Client: Which surface of the target does this minibinder cover?

Consultant: It covers a largely hydrophobic patch of helices, rimmed with charges, and the edge of a neighbouring strand. The target is an OmpH family outer membrane protein from a Chloroflexota bacterium, possibly one domain of it. Every structure and outcome here is inferred by computation, not observed.

Client: The target sequence is: MPMGFAEDVKAKISESLNERIRAAEEAVKNTDSAQTQYVADAAATKLDLMILRKMPTGPNNADRAAKEASMQARLRHRRDQYAKAEQDLGTYRKDIAMYQGIRIDVRKGALRLIA

The starting binder, of 65 residues, is: PISEGRRIANVIAAATLEAARDRDWPAFQRFEEDPAAGTARLTILVPSPEGINTVTYNIRDYRSR

How do they meet?

Consultant: The binder's first helix runs from target Met98 and Ile102, past Ile13 and Lys12, to Phe5. Its third strand pairs with the target's backbone at Arg112 and Ile114. Each mutant is made from, and compared with, the template, meaning the best design so far.

Client: What happens with Ile8Trp/Tyr57Lys/Arg60Lys in the binder?

Consultant: It scores far below the template, with no reliable binding mode. In the template, helix residue Ile8 rests on target Met98 and Ile102, while strand residue Tyr57 hydrogen-bonds to target Asp105 and lies against Ala110 and Leu111. Binder Arg60 has no lasting contact. Tryptophan may crowd its site, and lysine may be a poor replacement for the ring.

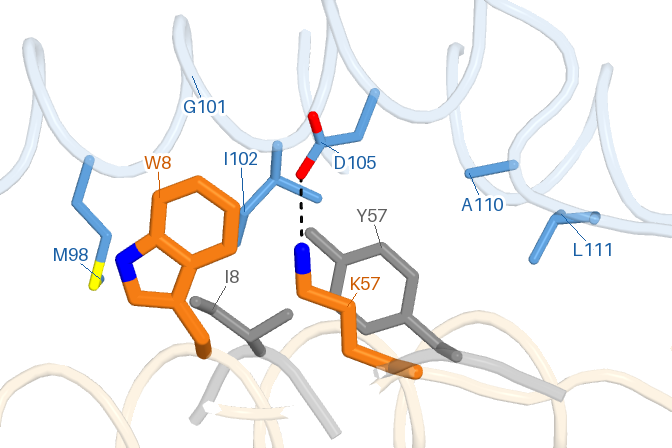
Ile8Trp and Tyr57Lys, with old side chains gray and new ones orange, beside target Met98, Gly101, Ile102, Asp105, Ala110 and Leu111 in blue. Each close-up shows one of several predicted models, with close polar atoms joined by dashes; only those that persist from model to model count as bonds in the text.

Client: And Thr16Gly/Ala19Ser, further along the helix?

Consultant: That scores below the template, and the binder sits differently. Ala19 lies against target Phe5 and Lys12, and Thr16 grazes target Phe5 and Val9; neither replacement holds a contact. Glycine may loosen the helix, while serine puts a hydroxyl on a nonpolar face.

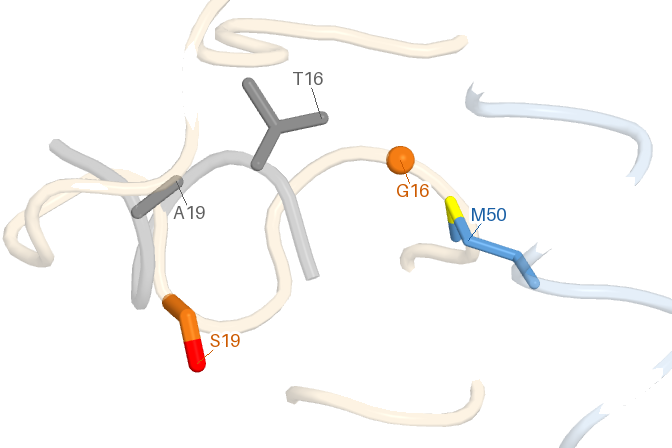
Ala19Ser and Thr16Gly with target Met50, the old binder overlaid on the new pose.

Client: How does Val11Ile/Ile52Phe fare?

Consultant: It scores about level with the template, which stays. In the helix, position 11 keeps target Arg20 and trades Leu17 for Tyr99, apparently an even exchange. On the third strand, either residue at 52 only brushes target Ile114 and Ala115.

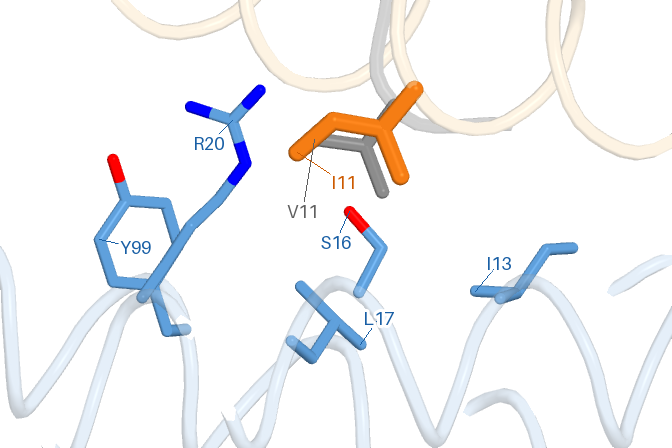
Val11Ile among target Ile13, Ser16, Leu17, Arg20 and Tyr99.

Client: What about Arg23Leu/Thr54Tyr?

Consultant: This mutant scores far below the template and cannot be placed with confidence. Arg23, at the helix's end, forms a salt bridge with target Asp8, hydrogen-bonds to the Met3 backbone and leans on Phe5. Leucine can supply neither polar interaction. Binder Thr54 pairs with target Ile114 through its backbone, so a bulky tyrosine there could also contribute.

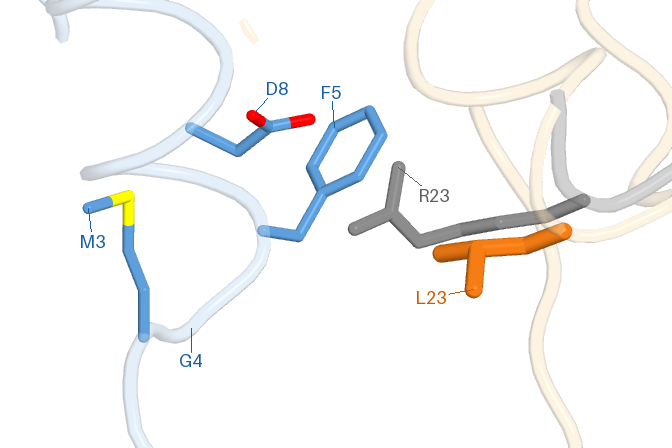
Arg23Leu beside target Met3, Gly4, Phe5 and Asp8.

Client: And Val11Ser/Ala19Trp?

Consultant: It scores far below the template, leaving the complex uncertain. Serine offers less nonpolar surface where Val11 meets target Leu17 and Arg20. Ala19 fits a mere methyl group against target Phe5 and Lys12, so tryptophan may force the helix away.

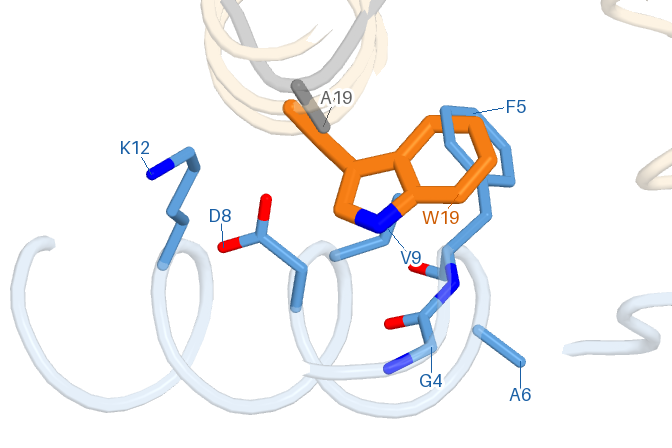
Ala19Trp, overlaid on the template's pose, with target Phe5, Asp8, Val9 and Lys12.

Client: What does Ile8His/Asp22Tyr do?

Consultant: The pair scores far below the template, without a dependable pose. Histidine is more polar than the isoleucine facing target Met98 and Ile102. Helix residue Asp22 sits near the like charge of target Asp8 but also bridges to Lys12; tyrosine would remove the attraction along with the repulsion.

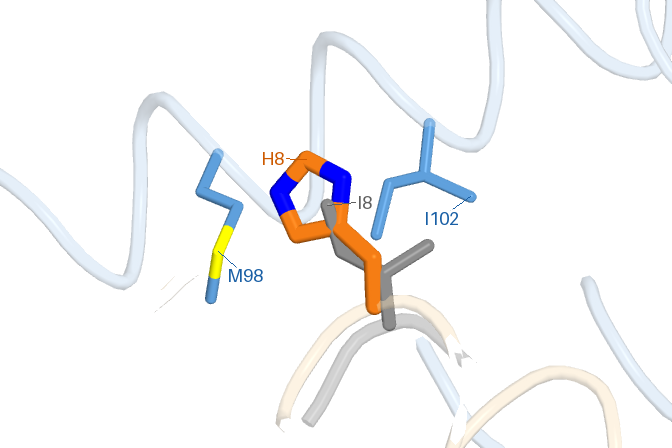
Ile8His against target Met98 and Ile102.

Client: How about Ala15Pro/Asp24Gly/Thr56Ile?

Consultant: That scores far below the template, and no convincing complex emerges. Ala15 nestles against target Lys12 and Ile13 in mid-helix, where proline tends to break the structure, making it a plausible culprit. Loop residue Asp24 has no regular target partner, and Thr56 pairs with target Arg112 through its backbone. Their effects cannot be separated here.

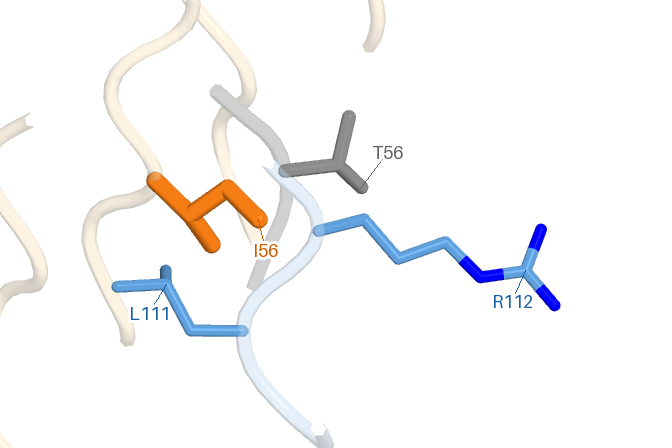
Thr56Ile, overlaid on the template's pose, with target Leu111 and Arg112.

Client: And Ala15Asp/Arg60Ser?

Consultant: Again the mutant scores far below the template, with its placement unresolved. Since binder Arg60 holds no steady contact, suspicion falls on position 15. Burying a carboxylate against target Ile13 probably costs more than nearby Lys12 can repay.

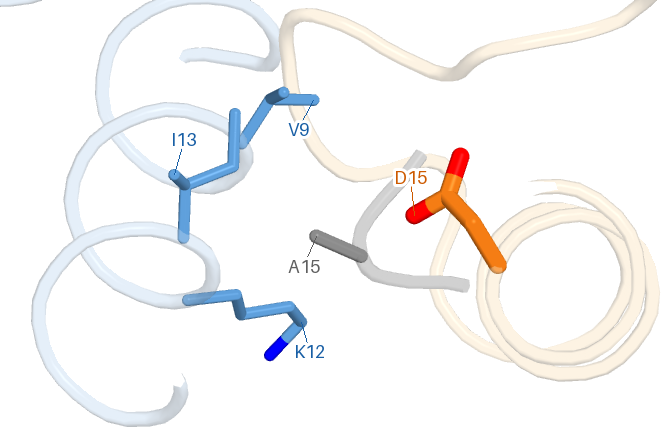
Ala15Asp, overlaid on the template's pose, with target Val9, Lys12 and Ile13.

Client: What of Asn53Ile/Val55Glu, on the third strand?

Consultant: It scores below the template. Position 53 touches target Phe5 either way, but Glu55 gives up valine's contacts with target Leu111 and Leu113. The binder shifts, bringing its Thr16 against target Val9. A charge seems ill suited to those leucines.

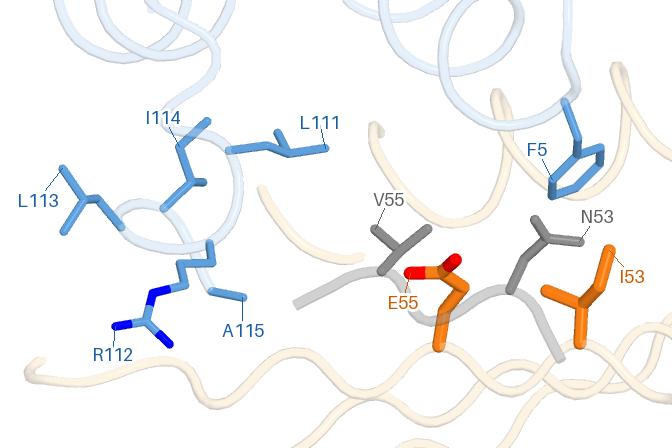
Val55Glu and Asn53Ile with target Phe5 and Leu111 through Ala115.

Client: How does Ile8Arg/Ala20Glu/Arg23Tyr compare?

Consultant: It scores far below the template and yields no trustworthy arrangement. Charges arrive at two helix positions: 8, which faces target Met98 and Ile102, and 20, which skims target Phe5. Tyrosine also cannot keep Arg23's salt bridge to target Asp8. Any of these could hurt.

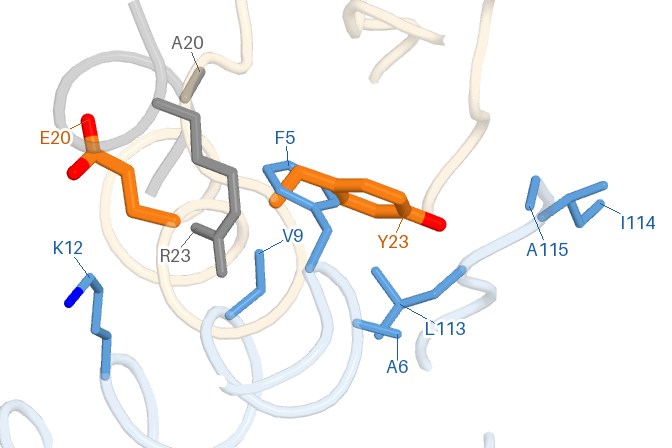
Arg23Tyr and Ala20Glu, overlaid on the template's pose, with target Phe5, Ala6, Val9, Lys12 and Leu113 through Ala115.

Client: And Tyr57Arg/Arg60Asp?

Consultant: This scores far below the template, with no well-defined complex. Arginine might seem a natural partner for target Asp105, but Tyr57 both hydrogen-bonds there and covers target Ala110 and Leu111. As with lysine, losing the ring is the likelier problem, though binder position 60 changes in both mutants.

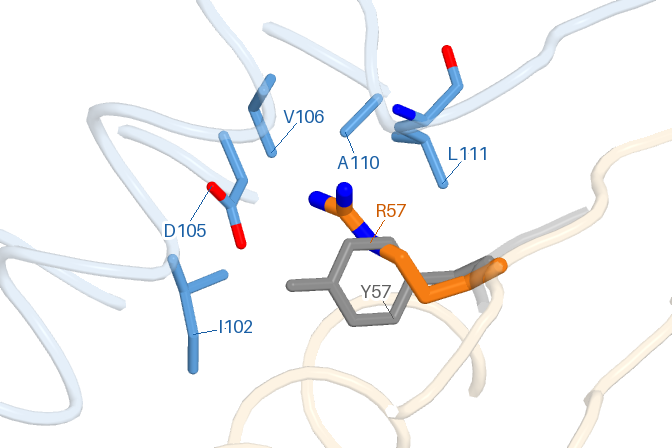
Tyr57Arg, overlaid on the template's pose, with target Ile102, Asp105, Val106, Ala110 and Leu111.

Client: What comes of Glu4Asn/Ile8Trp/Val46Tyr?

Consultant: The trio scores far below the template, and its docking is uncertain. Glu4 and Ile8 both lie against target Met98, while Val46, on the second strand, meets target Phe5. Two large rings may overfill opposite ends of the interface.

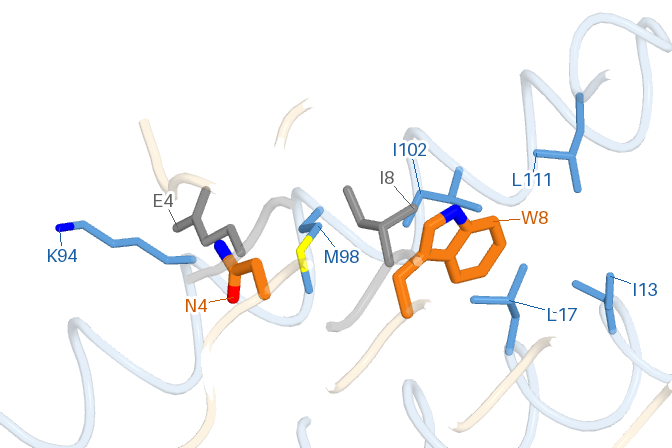
Ile8Trp and Glu4Asn with target Ile13, Leu17, Lys94, Met98, Ile102 and Leu111.

Client: And Ile8Ala/Asn58Asp/Tyr62Arg?

Consultant: It scores above the template and replaces it, carrying all three substitutions forward. Where Asn58 has no stable contact, Asp58 extends the strand pairing to target Ala110 and forms a salt bridge with Arg112. Ala8 keeps target Ile102 but lets go of Met98, and binder Val55 loses target Leu111. Loop position 62 remains unengaged. Asp58 offers the clearest explanation, although no mutant isolates it.

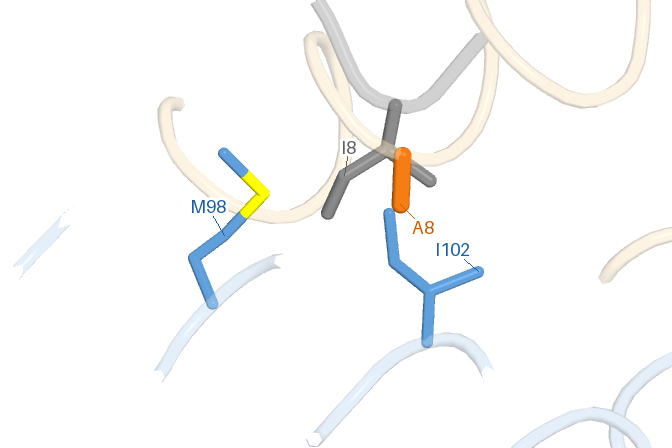
Ile8Ala beside target Met98 and Ile102.

Client: What does Thr16Tyr/Ala20Val do from there?

Consultant: It scores far below the new template, with no credible pose. In this template Thr16 rests on target Phe5, which Ala20 just reaches. Enlarging both helix residues probably leaves that ring too little room.

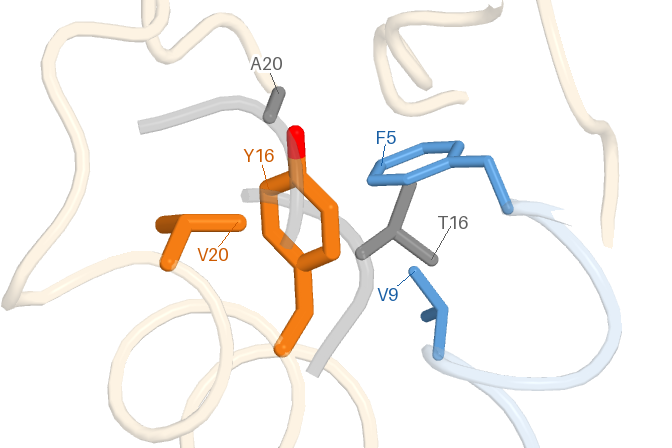
Thr16Tyr and Ala20Val near target Phe5 and Val9.

Client: How about Val55Asp/Thr56Met?

Consultant: That scores far below the template. Val55 sits against target Leu113, whereas aspartate only grazes it and its surroundings. Met56 preserves the backbone bond to target Arg112, and binder Thr16 gains target Val9. Together with the glutamate mutant, this suggests that position 55 tolerates acids poorly.

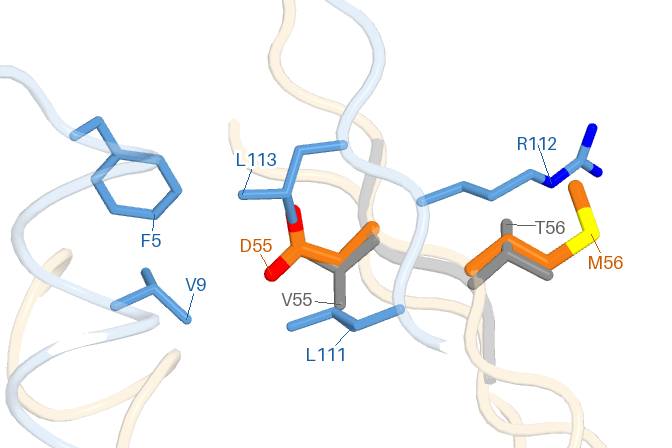
Val55Asp and Thr56Met with target Phe5, Val9, Leu111, Arg112 and Leu113.

Client: And Ile12Phe/Asp58Tyr?

Consultant: The mutant scores below the template. In the helix, Phe12 keeps target Ile13 and Leu111 and adds Ile102. Tyr58, however, loses the bonds to target Ala110 and Arg112. Neighbouring Tyr57 gains target Ile13 but loses its Asp105 hydrogen bond and Ala110 contact. The extra packing apparently fails to offset a loosened strand.

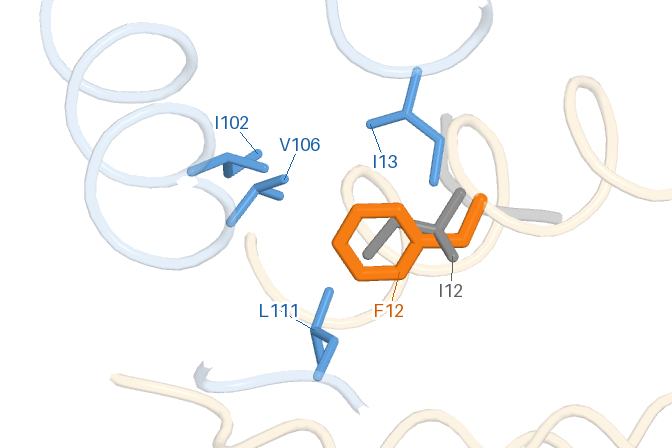
Ile12Phe among target Ile13, Ile102, Val106 and Leu111.

Client: What happens with Arg7Lys/Ile12Phe/Asp58Ser?

Consultant: It too scores below the template. Helix residue Lys7 retains arginine's salt bridge to target Asp95 and contact with Met98, and Phe12 again adds target Ile102. Ser58 loses aspartate's interactions, and Tyr57 suffers the same losses as before. Both mutants combine Phe12 with removal of Asp58, so either crowding or the missing anchor could be responsible.

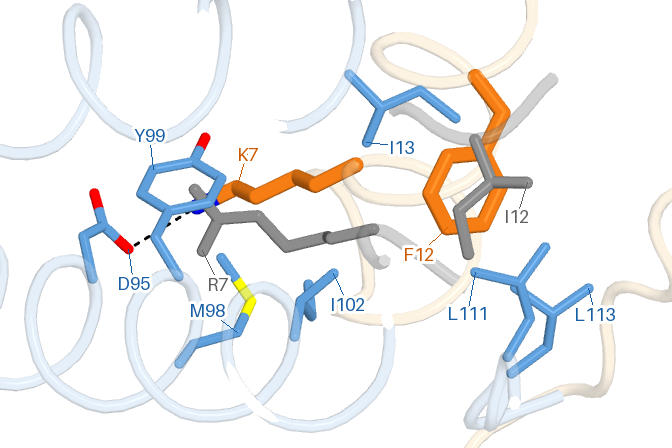
Ile12Phe and Arg7Lys with target Ile13, Asp95, Met98, Tyr99, Ile102, Leu111 and Leu113.

Client: And Thr16Val/Thr56Ile?

Consultant: This scores above the template, and both substitutions are kept. Position 16 moves from target Phe5 to Val9. Ile56 holds the backbone bond to target Arg112 and now also lies against that residue. Elsewhere, binder Glu4 gains a salt bridge to target Lys94, and binder Ile12 exchanges target Leu111 for Ile102. Both substitutions swap a hydroxyl for hydrocarbon while keeping a branched shape, which plausibly suits the target's valine and the nonpolar stem of its arginine.

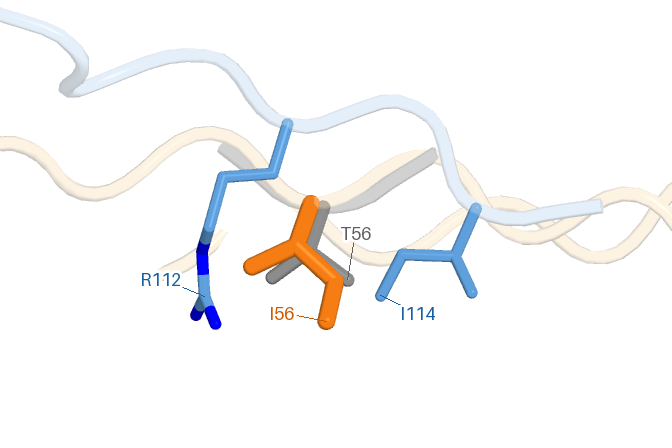
Thr56Ile beside target Arg112 and Ile114.

Client: Which design is best overall?

Consultant: The one carrying Ile8Ala/Thr16Val/Thr56Ile/Asn58Asp/Tyr62Arg. It scores far above the starting binder, and its interface is predicted with confidence. Its sequence is: PISEGRRAANVIAAAVLEAARDRDWPAFQRFEEDPAAGTARLTILVPSPEGINTVIYDIRDRRSR

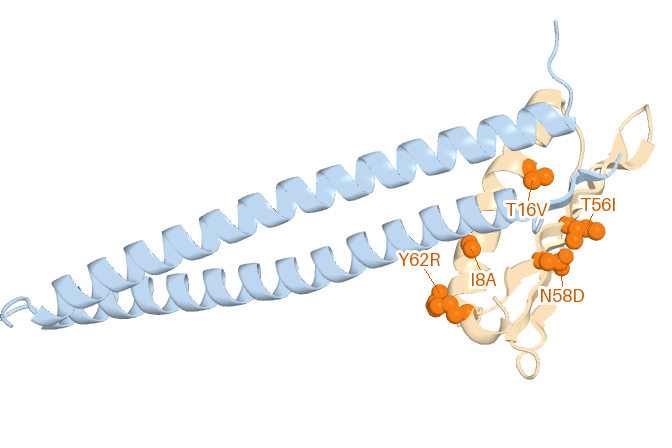
The whole final complex, with the target pale blue, the binder pale orange and side chains that differ from the start as orange spheres.

Client: So what does this target want from a binder?

Consultant: The predictions favor a helix with a compact, nonpolar face: alanine at 8, 15 and 19, and branched hydrophobic residues at 11, 12 and 16. These cover target Phe5, Val9, Ile13, Met98 and Ile102. Salt bridges flank that face, with binder Glu4, Arg7, Asp22 and Arg23 meeting target Lys94, Asp95, Lys12 and Asp8, respectively.

On the strand, they favor backbone pairing through binder positions 54, 56 and 58, with Val55 against target Leu113, Tyr57 reaching target Asp105, and a hydrophobic residue at 56 and an acid at 58 sharing target Arg112.

Every mutant combines substitutions, so individual preferences remain inferences. Still, the predictions argue against bulky rings at binder positions 8, 16 and 19, proline or aspartate at 15, acids at 55, and giving up Arg23, Tyr57 or Asp58.